# A minibinder against a TfoX N-terminal domain-containing protein

The starting design is an 80-residue minibinder that lays a three-stranded sheet against its target, a TfoX N-terminal domain-containing protein from Actinomycetes.

Target sequence: MKMPKHTDEDKARFRDLVPEGPGVEVKPMFGSLGAFVNGNMFAGLFSPNIGVKLDPESLEELRGIEGSGPFGPAERPMGGYLSLPATFTDEQATAWVERAREYVATLPPKVKKPKPATKA

Starting design: SDFYYDGYYVFGVSDIISQLTPLDEFFLEYDEEENLVDVYYFAEDKNGDVYFVGVMRVEPEKVEEAKEEMRRRFIEKVNQ

A model of the two together, with the target as the first chain:
């Protein structure tokens, strides 16, 4: 399938919804953006949708909210992710993105070796 | 739509595949419960529009083999 076109407005909003913190990085990917903690993705933008990676119980909770849906390519949605309802306020969306970051931060990191540190 | 490989499948861009350039980067989605990885493959056209090409689901130690297999099948499809 052709991936959706990502606007600068959608990218800016996505960056605003992702909390800053230790090990958190927002990176370009496949013409869009992904948010990573310790090298593991926890949120992504597939305009106009924002998807979050969650533990199974949290996924079932979000799935029960009207307007949630699959995330990623329609032929094979990304497992462990759901799209946030378009009707969420920024506050609601941020809360779910933070919940995703907290969950993914518990997973084994994909970060290889630390970069040389420039101490404060 | 075009073919499936060992519990995985490459989705249909076959009609335009010769106009696409595969991306070097794959997206990896780890399934912690099953200890498996979905390896997503993408390509772009001359306008920079991105296309989902296919996915393989493999054990983590087979991720690089999966990438090589998808690259090889892409080339085979282009040459058909």
């Amino acid at each position: 399938m052709k991936m959706p076109k990502h606007t600068d407005e959608d990218k800016a909003r996505f960056r605003d919804l992702v909390p800053e913190g230790p090990g958190v990085e927002v990176k370009p990917m496949f013409g869009s953006l992904g948010a990573f903690v310790n090298g593991n993705m926890f949120a992504g933008l597939f305009s106009p949708n924002i998807g979050v990676k969650l533990d199974p119980e949290s996924l079932e909770e979000l799935r029960g909210i009207e307007g949630s849906g699959p995330f990623g390519p329609a032929e094979r949605p990304m497992g462990g992710y759901l799209s946030l309802p378009a009707t969420f306020t920024d506050e609601q969306a941020t809360a779910w993105v933070e919940r995703a970051r907290e969950y993914v931060a518990t997973l084994p990191p994909k970060v290889k070796k630390p970069k040389p540190a420039t101490k404060a | 739509s075009d073919f499936y490989y060992d519990g995985y499948y490459v989705f249909g861009v076959s009609d335009i595949i010769s106009q696409l350039t595969p991306l070097d980067e794959f997206f990896l989605e780890y399934d912690e419960e099953e200890n498996l990885v979905d390896v997503y493959y993408f390509a772009e056209d001359k306008n920079g529009d991105v296309y989902f090409v296919g996915v393989m689901r493999v054990e983590p130690e087979k991720v690089e083999e999966a990438k090589e297999e998808m690259r090889r099948r892409f080339i085979e499809k282009v040459n058909q």

On the binder's first strand, F27 sits among hydrophobic target side chains, while E29 and the backbone of Y30 meet target K53. On the second, D38 and Y40 face the target loop around R76, and F42 rests against target M3 and F30. The third strand runs beside the target's N-terminus, with backbone hydrogen bonds from binder V50 to target M3 and from binder F52 to target M1.

All structures described here, and all gains, losses and neutral effects, are computational estimates rather than measurements. Each mutant carries one edit to the binder and is compared with the best design so far, from which it is made.

## The sheet against target F30

Q: Binder F27, on the first strand, nestles against target M29, F30, M41 and M78. Is F27K tolerated without loss of predicted affinity?

A: No, predicted affinity is lost, and F27 stays. Lysine still reaches target M29, F30 and M41, but not M78. Among other shifts, the salt bridge from binder D38 to target R76 disappears. Lysine's hydrocarbon stem can imitate some of the ring's packing, but its charge is probably costly in such greasy surroundings.

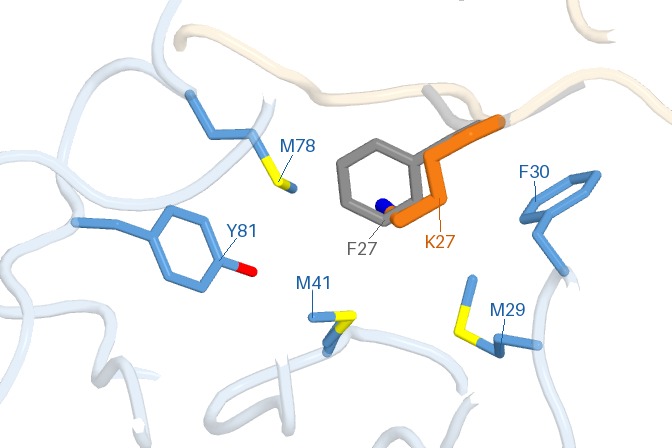
F27K beside target M29, F30, M41, M78 and Y81, with the old side chain gray, the new one orange and target residues blue. Throughout, dashed lines are the polar contacts of just the one model drawn; the discussion ignores those that don't recur across predictions.

Q: Binder F42, on the second strand, lies against target M3 and F30. What does F42L do to the modelled interaction?

A: It loosens the modelled interaction greatly, and the edit is dropped. The mutant cannot be placed reliably on the target, so its contacts are unknown. Since leucine is also hydrophobic, the position may need the reach and flat face of a ring.

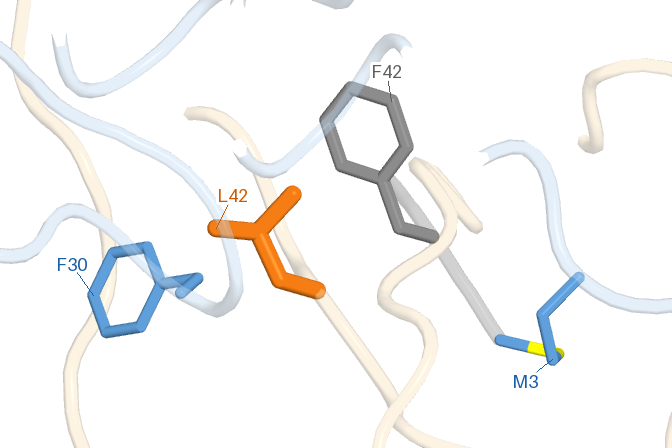
F42L with target M3 and F30.

## The helix and the third strand

Q: Binder R72, in the helix, has no lasting contact with the target. Is predicted binding preserved, improved or reduced following R72K?

A: Preserved, according to the prediction. Lysine does not engage the target either, though binder V10 now touches target E75. Exchanging positive side chains away from the interface plausibly matters little. The edit is not carried forward.

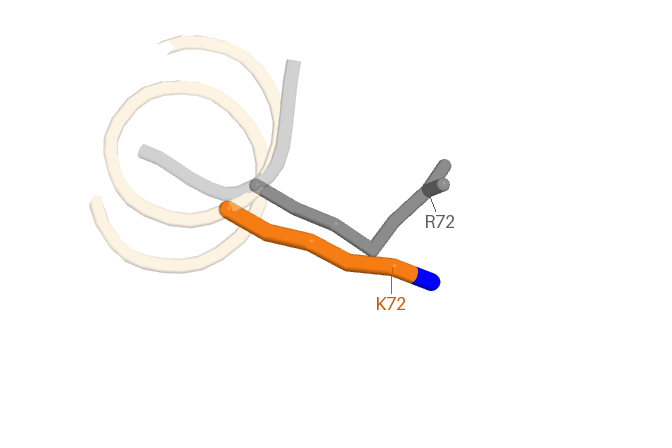
R72K, with no target residue near enough to draw.

Q: Binder V50, on the third strand, pairs its backbone with target M3 and touches the target's M3 and F30. Is predicted binding gained or reduced with V50A?

A: Neither; predicted binding is about the same, and V50 stays. Alanine keeps the backbone hydrogen bond and the same packing partners, while some contacts elsewhere come and go. The main contribution here is probably the backbone pairing, which the smaller residue also supplies.

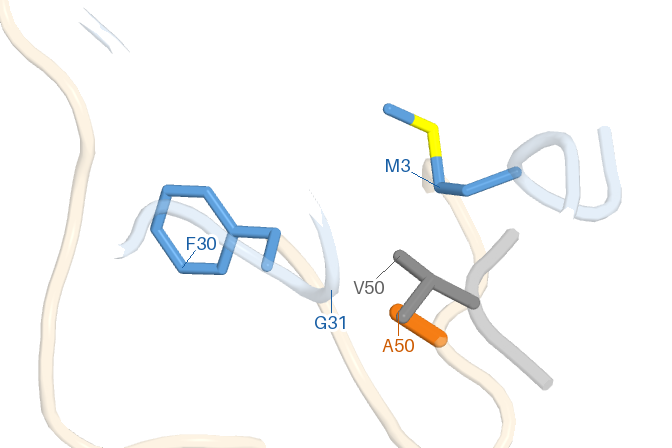
V50A with target M3, F30 and G31.

Q: Next along the strand, binder Y51 leans on target K2. Does the Y51T mutant retain less predicted affinity than the best design so far?

A: Yes, it is predicted to retain far less, and it is set aside. No dependable bound arrangement emerges. Threonine generally suits strands, so the likelier problem is the missing ring, which can lie along a lysine side chain and may help hold the target's N-terminus in place.

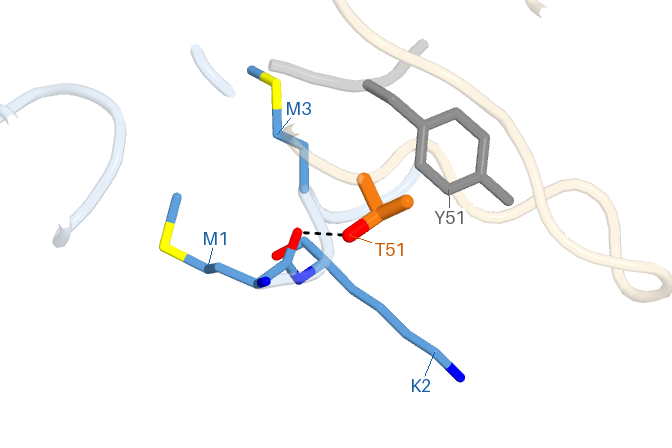
Y51T with target M1, K2 and M3.

## Facing target E75 and R76

Q: Binder F11, in a loop, touches target E75. Does the F11H mutant represent an improvement in predicted binding?

A: No; computed binding is neither better nor worse, so F11 stays. Histidine makes no consistent target contact, and binder E29 no longer touches target G79. The contact with target E75 appears to contribute little.

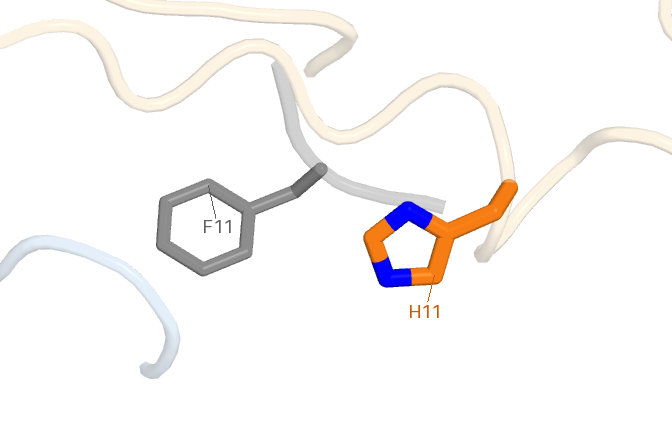
F11H, with the old binder overlaid on the new pose and no target residue close enough to draw.

Q: Binder D38, on the second strand, forms a salt bridge with target R76. Is D38P tolerated without loss of predicted affinity?

A: No, predicted affinity falls sharply, and D38 stays. The mutant has no trustworthy placement on the target. Proline removes the charge, but it also lacks a backbone NH and tends to distort strands. Damage to the sheet may therefore matter more than the missing salt bridge.

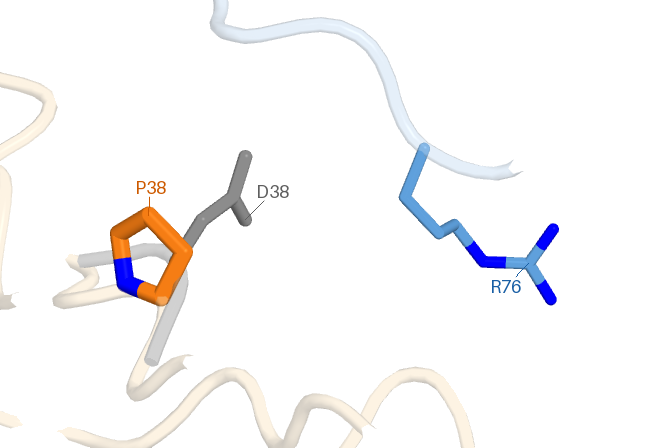
D38P with target R76.

## The first strand and the helix

Q: Binder E29, on the first strand, forms a salt bridge with target K53 and lies against the target's K53, G79 and Y81. What does E29N do to the modelled interaction?

A: It tightens the modelled interaction, and this mutant becomes the best design so far. Asparagine hydrogen-bonds to target K53 and to the backbone of target G79, while still resting on target Y81. Unlike a carboxylate, an amide can both donate and accept hydrogen bonds. That versatility, on a shorter side chain, seems to outweigh the lost charge pair.

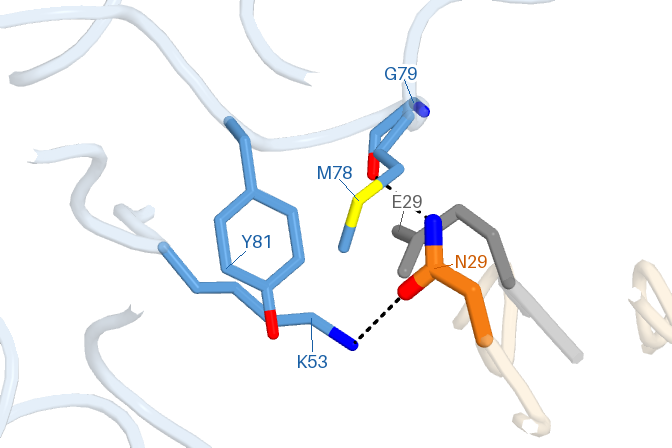
E29N with target K53, M78, G79 and Y81.

Q: Binder I75, in the helix, makes no regular contact with the target. Is predicted binding preserved, improved or reduced following I75F?

A: Predicted binding is preserved. Phenylalanine finds no stable partner either, so the added bulk apparently offers the interface nothing. The best design so far still carries E29N alone.

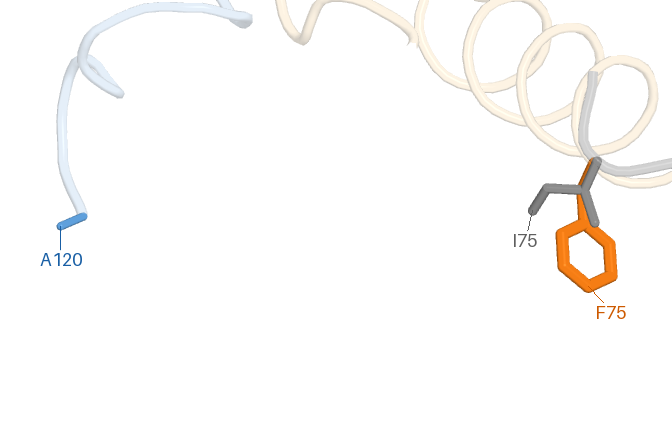
I75F with target A120.

Q: Binder F27 still sits among target M29, F30, M41 and M78. Is predicted binding gained or reduced with F27Y?

A: Reduced, in the prediction, so F27 stays. Tyrosine keeps those neighbours and adds a hydrogen bond to target Y81, so the contacts alone do not explain the loss. One inference that also fits F27K is that stripping water from a polar group costs more than this patch repays.

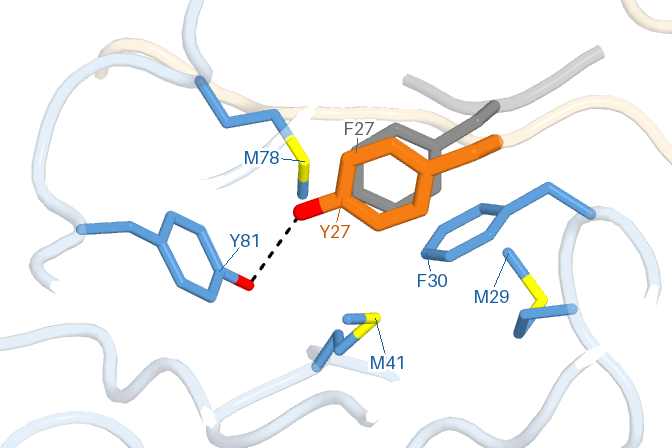
F27Y with target M29, F30, M41, M78 and Y81.

Q: Binder R71, in the helix, has no settled partner on the target. Does the R71Q mutant retain less predicted affinity than the best design so far?

A: No, it is expected to retain about the same. Glutamine is equally unengaged, which suggests that the interface does not rely on this positive charge. The edit is not kept.

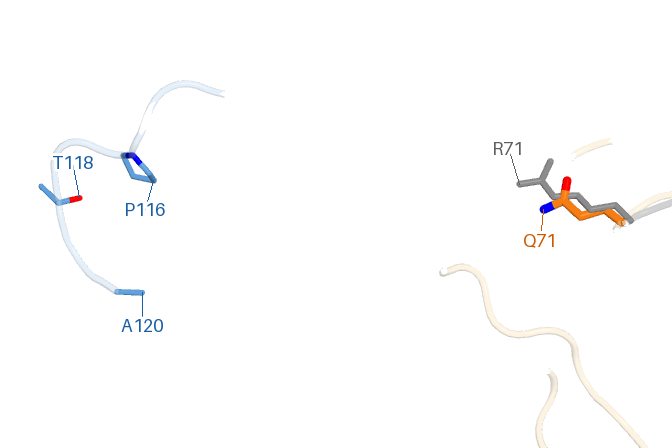
R71Q with target P116, T118 and A120.

## The binder's loops

Q: With E29N in place, binder F11 no longer touches the target consistently. Does the F11H mutant represent an improvement in predicted binding in this setting?

A: No; modelled binding is again neither better nor worse, and F11 stays. Histidine gains no lasting contact. The same result in both settings suggests that this loop residue is peripheral.

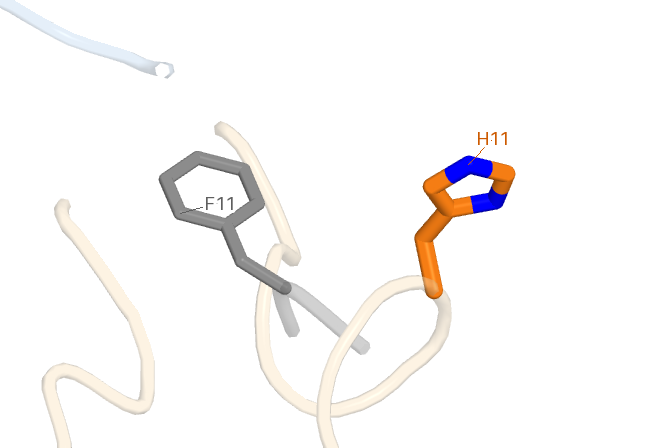
F11H, with the old binder superimposed on the new pose and no target residue within drawing distance.

Q: Binder D2, in the loop that starts the chain, has no persistent target contact. Is D2S tolerated without loss of predicted affinity?

A: Yes, with predicted affinity essentially unchanged, and the edit is not adopted. Serine also stays clear of the target. Elsewhere, target R76 loses both its salt bridge to binder D38 and its closeness to the like-charged binder R57. The lost attraction and the relieved repulsion may offset each other.

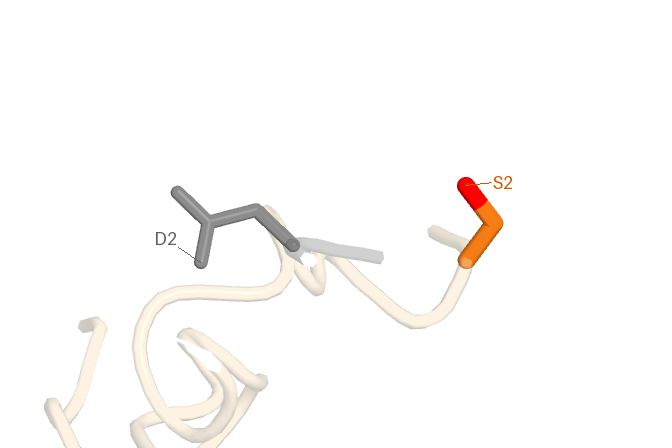
D2S, with the old binder overlaid on the new pose and no target residue near enough to show.

Q: Binder E25, in the loop before the first strand, rests against target F30. What does E25T do to the modelled interaction?

A: Nothing notable; the modelled interaction holds, and E25 stays. Threonine touches target F30 as well, so this contact probably needs only some side-chain surface and no negative charge.

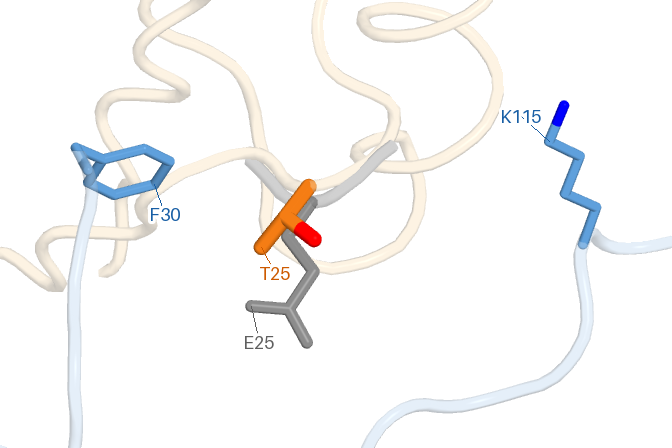
E25T with target F30 and K115.

## The first strand and the binder's N-terminal loop

Q: Binder N29 hydrogen-bonds to the target's K53 and G79 backbone and touches its Y81. Is predicted binding preserved, improved or reduced following N29R?

A: Predicted binding is greatly reduced, and the edit is dropped. Arginine keeps the backbone bond and lies along target M78, G79 and Y81. It loses the bond to target K53, which now pairs with binder E32. A long, positive side chain is probably a poor match beside that lysine.

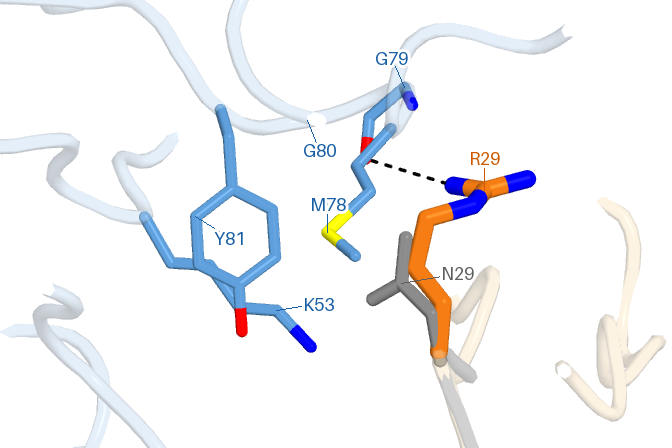
N29R with target K53, M78, G79, G80 and Y81.

Q: Starting again from binder N29, which links target K53 and G79 beside target Y81, is predicted binding gained or reduced with N29H?

A: Reduced, by the computed estimate, so N29 stays. Histidine makes the same contacts as arginine and likewise leaves target K53 to binder E32. Binder Y40 also loses touch with target M78, while binder F52 gains packing against target M1. Of the residues tried here, only asparagine bonds to both the target's K53 and its G79 backbone, which may explain its advantage.

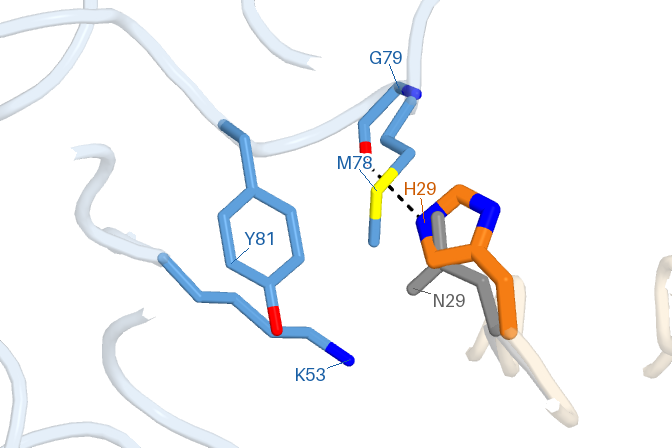
N29H with target K53, M78, G79 and Y81.

Q: Binder L28, on the first strand, has no sustained contact with the target. Does the L28E mutant retain less predicted affinity than the best design so far?

A: No, it is predicted to hold more, and L28E joins E29N in the best design so far. Glutamate lies against target K110 and forms a salt bridge with it. Binder Y30 and E32 give up that lysine, with Y30 now touching target P108 and E32 hydrogen-bonding to target Y103. Binder F27 gains contact with target Y81, while binder V50 loses target F30. The new charge pair probably drives the gain, perhaps helped by these rearrangements.

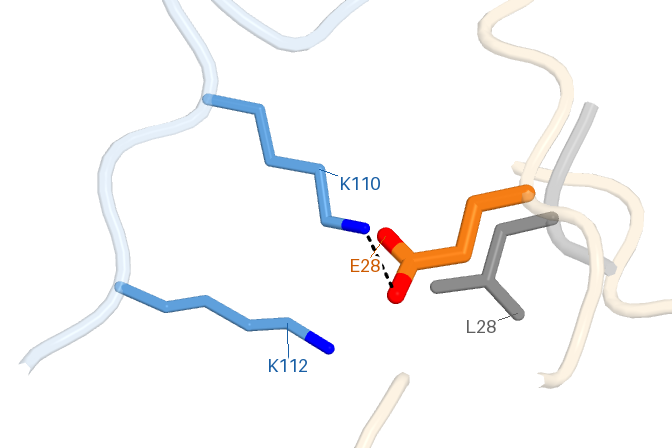
L28E with target K110 and K112.

Q: Binder G7, in a loop, does not regularly touch the target. Does the G7D mutant represent an improvement in predicted binding?

A: No; predicted binding stays about level, and the edit is not kept. Aspartate finds no target partner, so the added charge presumably has little to act on.

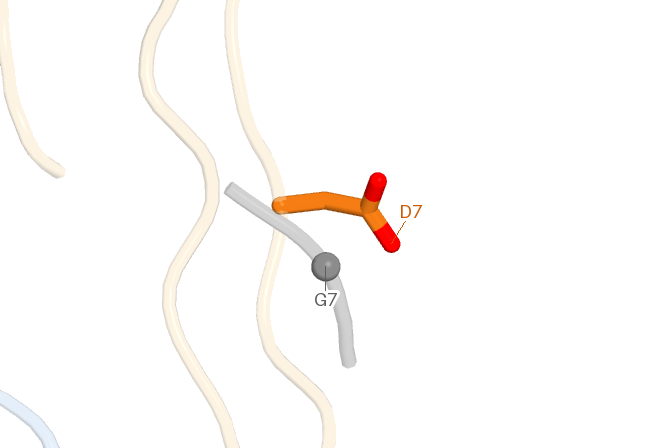
G7D, with no target residue close enough to show.

## The whole interface

The best design overall is L28E+E29N. It is predicted to bind far better than the starting design, and its interface is modelled with confidence.

Final design: SDFYYDGYYVFGVSDIISQLTPLDEFFENYDEEENLVDVYYFAEDKNGDVYFVGVMRVEPEKVEEAKEEMRRRFIEKVNQ

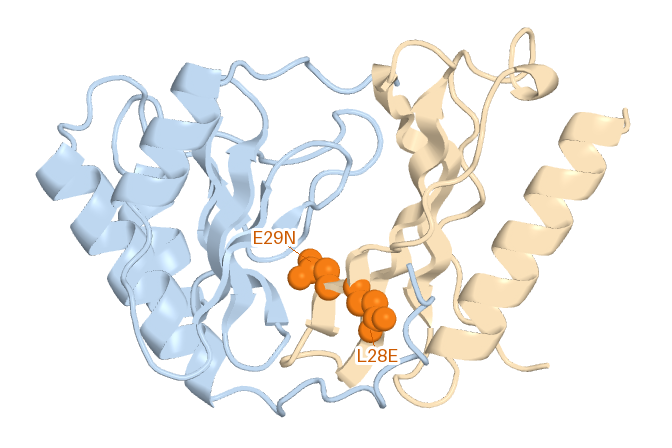
The final complex, with the target pale blue, the binder pale orange and the side chains changed by L28E+E29N as orange spheres.

The predictions favor an intact binder sheet that presents aromatic side chains. Binder F27 fills the target's methionine-rich patch, F42 covers target M3 and F30, and Y51 lies along target K2. Binder Y40 against the target's R76 loop and binder D49 beside target K2 also persist, though no edit tests them. The third strand pairs with the target's N-terminus through its backbone, and either valine or alanine serves at binder position 50.

On the first strand, the predictions favor well-placed polar groups: glutamate at 28 to meet target K110, and asparagine at 29 to link target K53 with the backbone of target G79. They disfavor lysine or tyrosine at binder position 27, arginine or histidine at 29, proline at 38, and the smaller, non-aromatic replacements tried at 42 and 51. The edits tried in the binder's helix and loops leave predicted binding about where it is.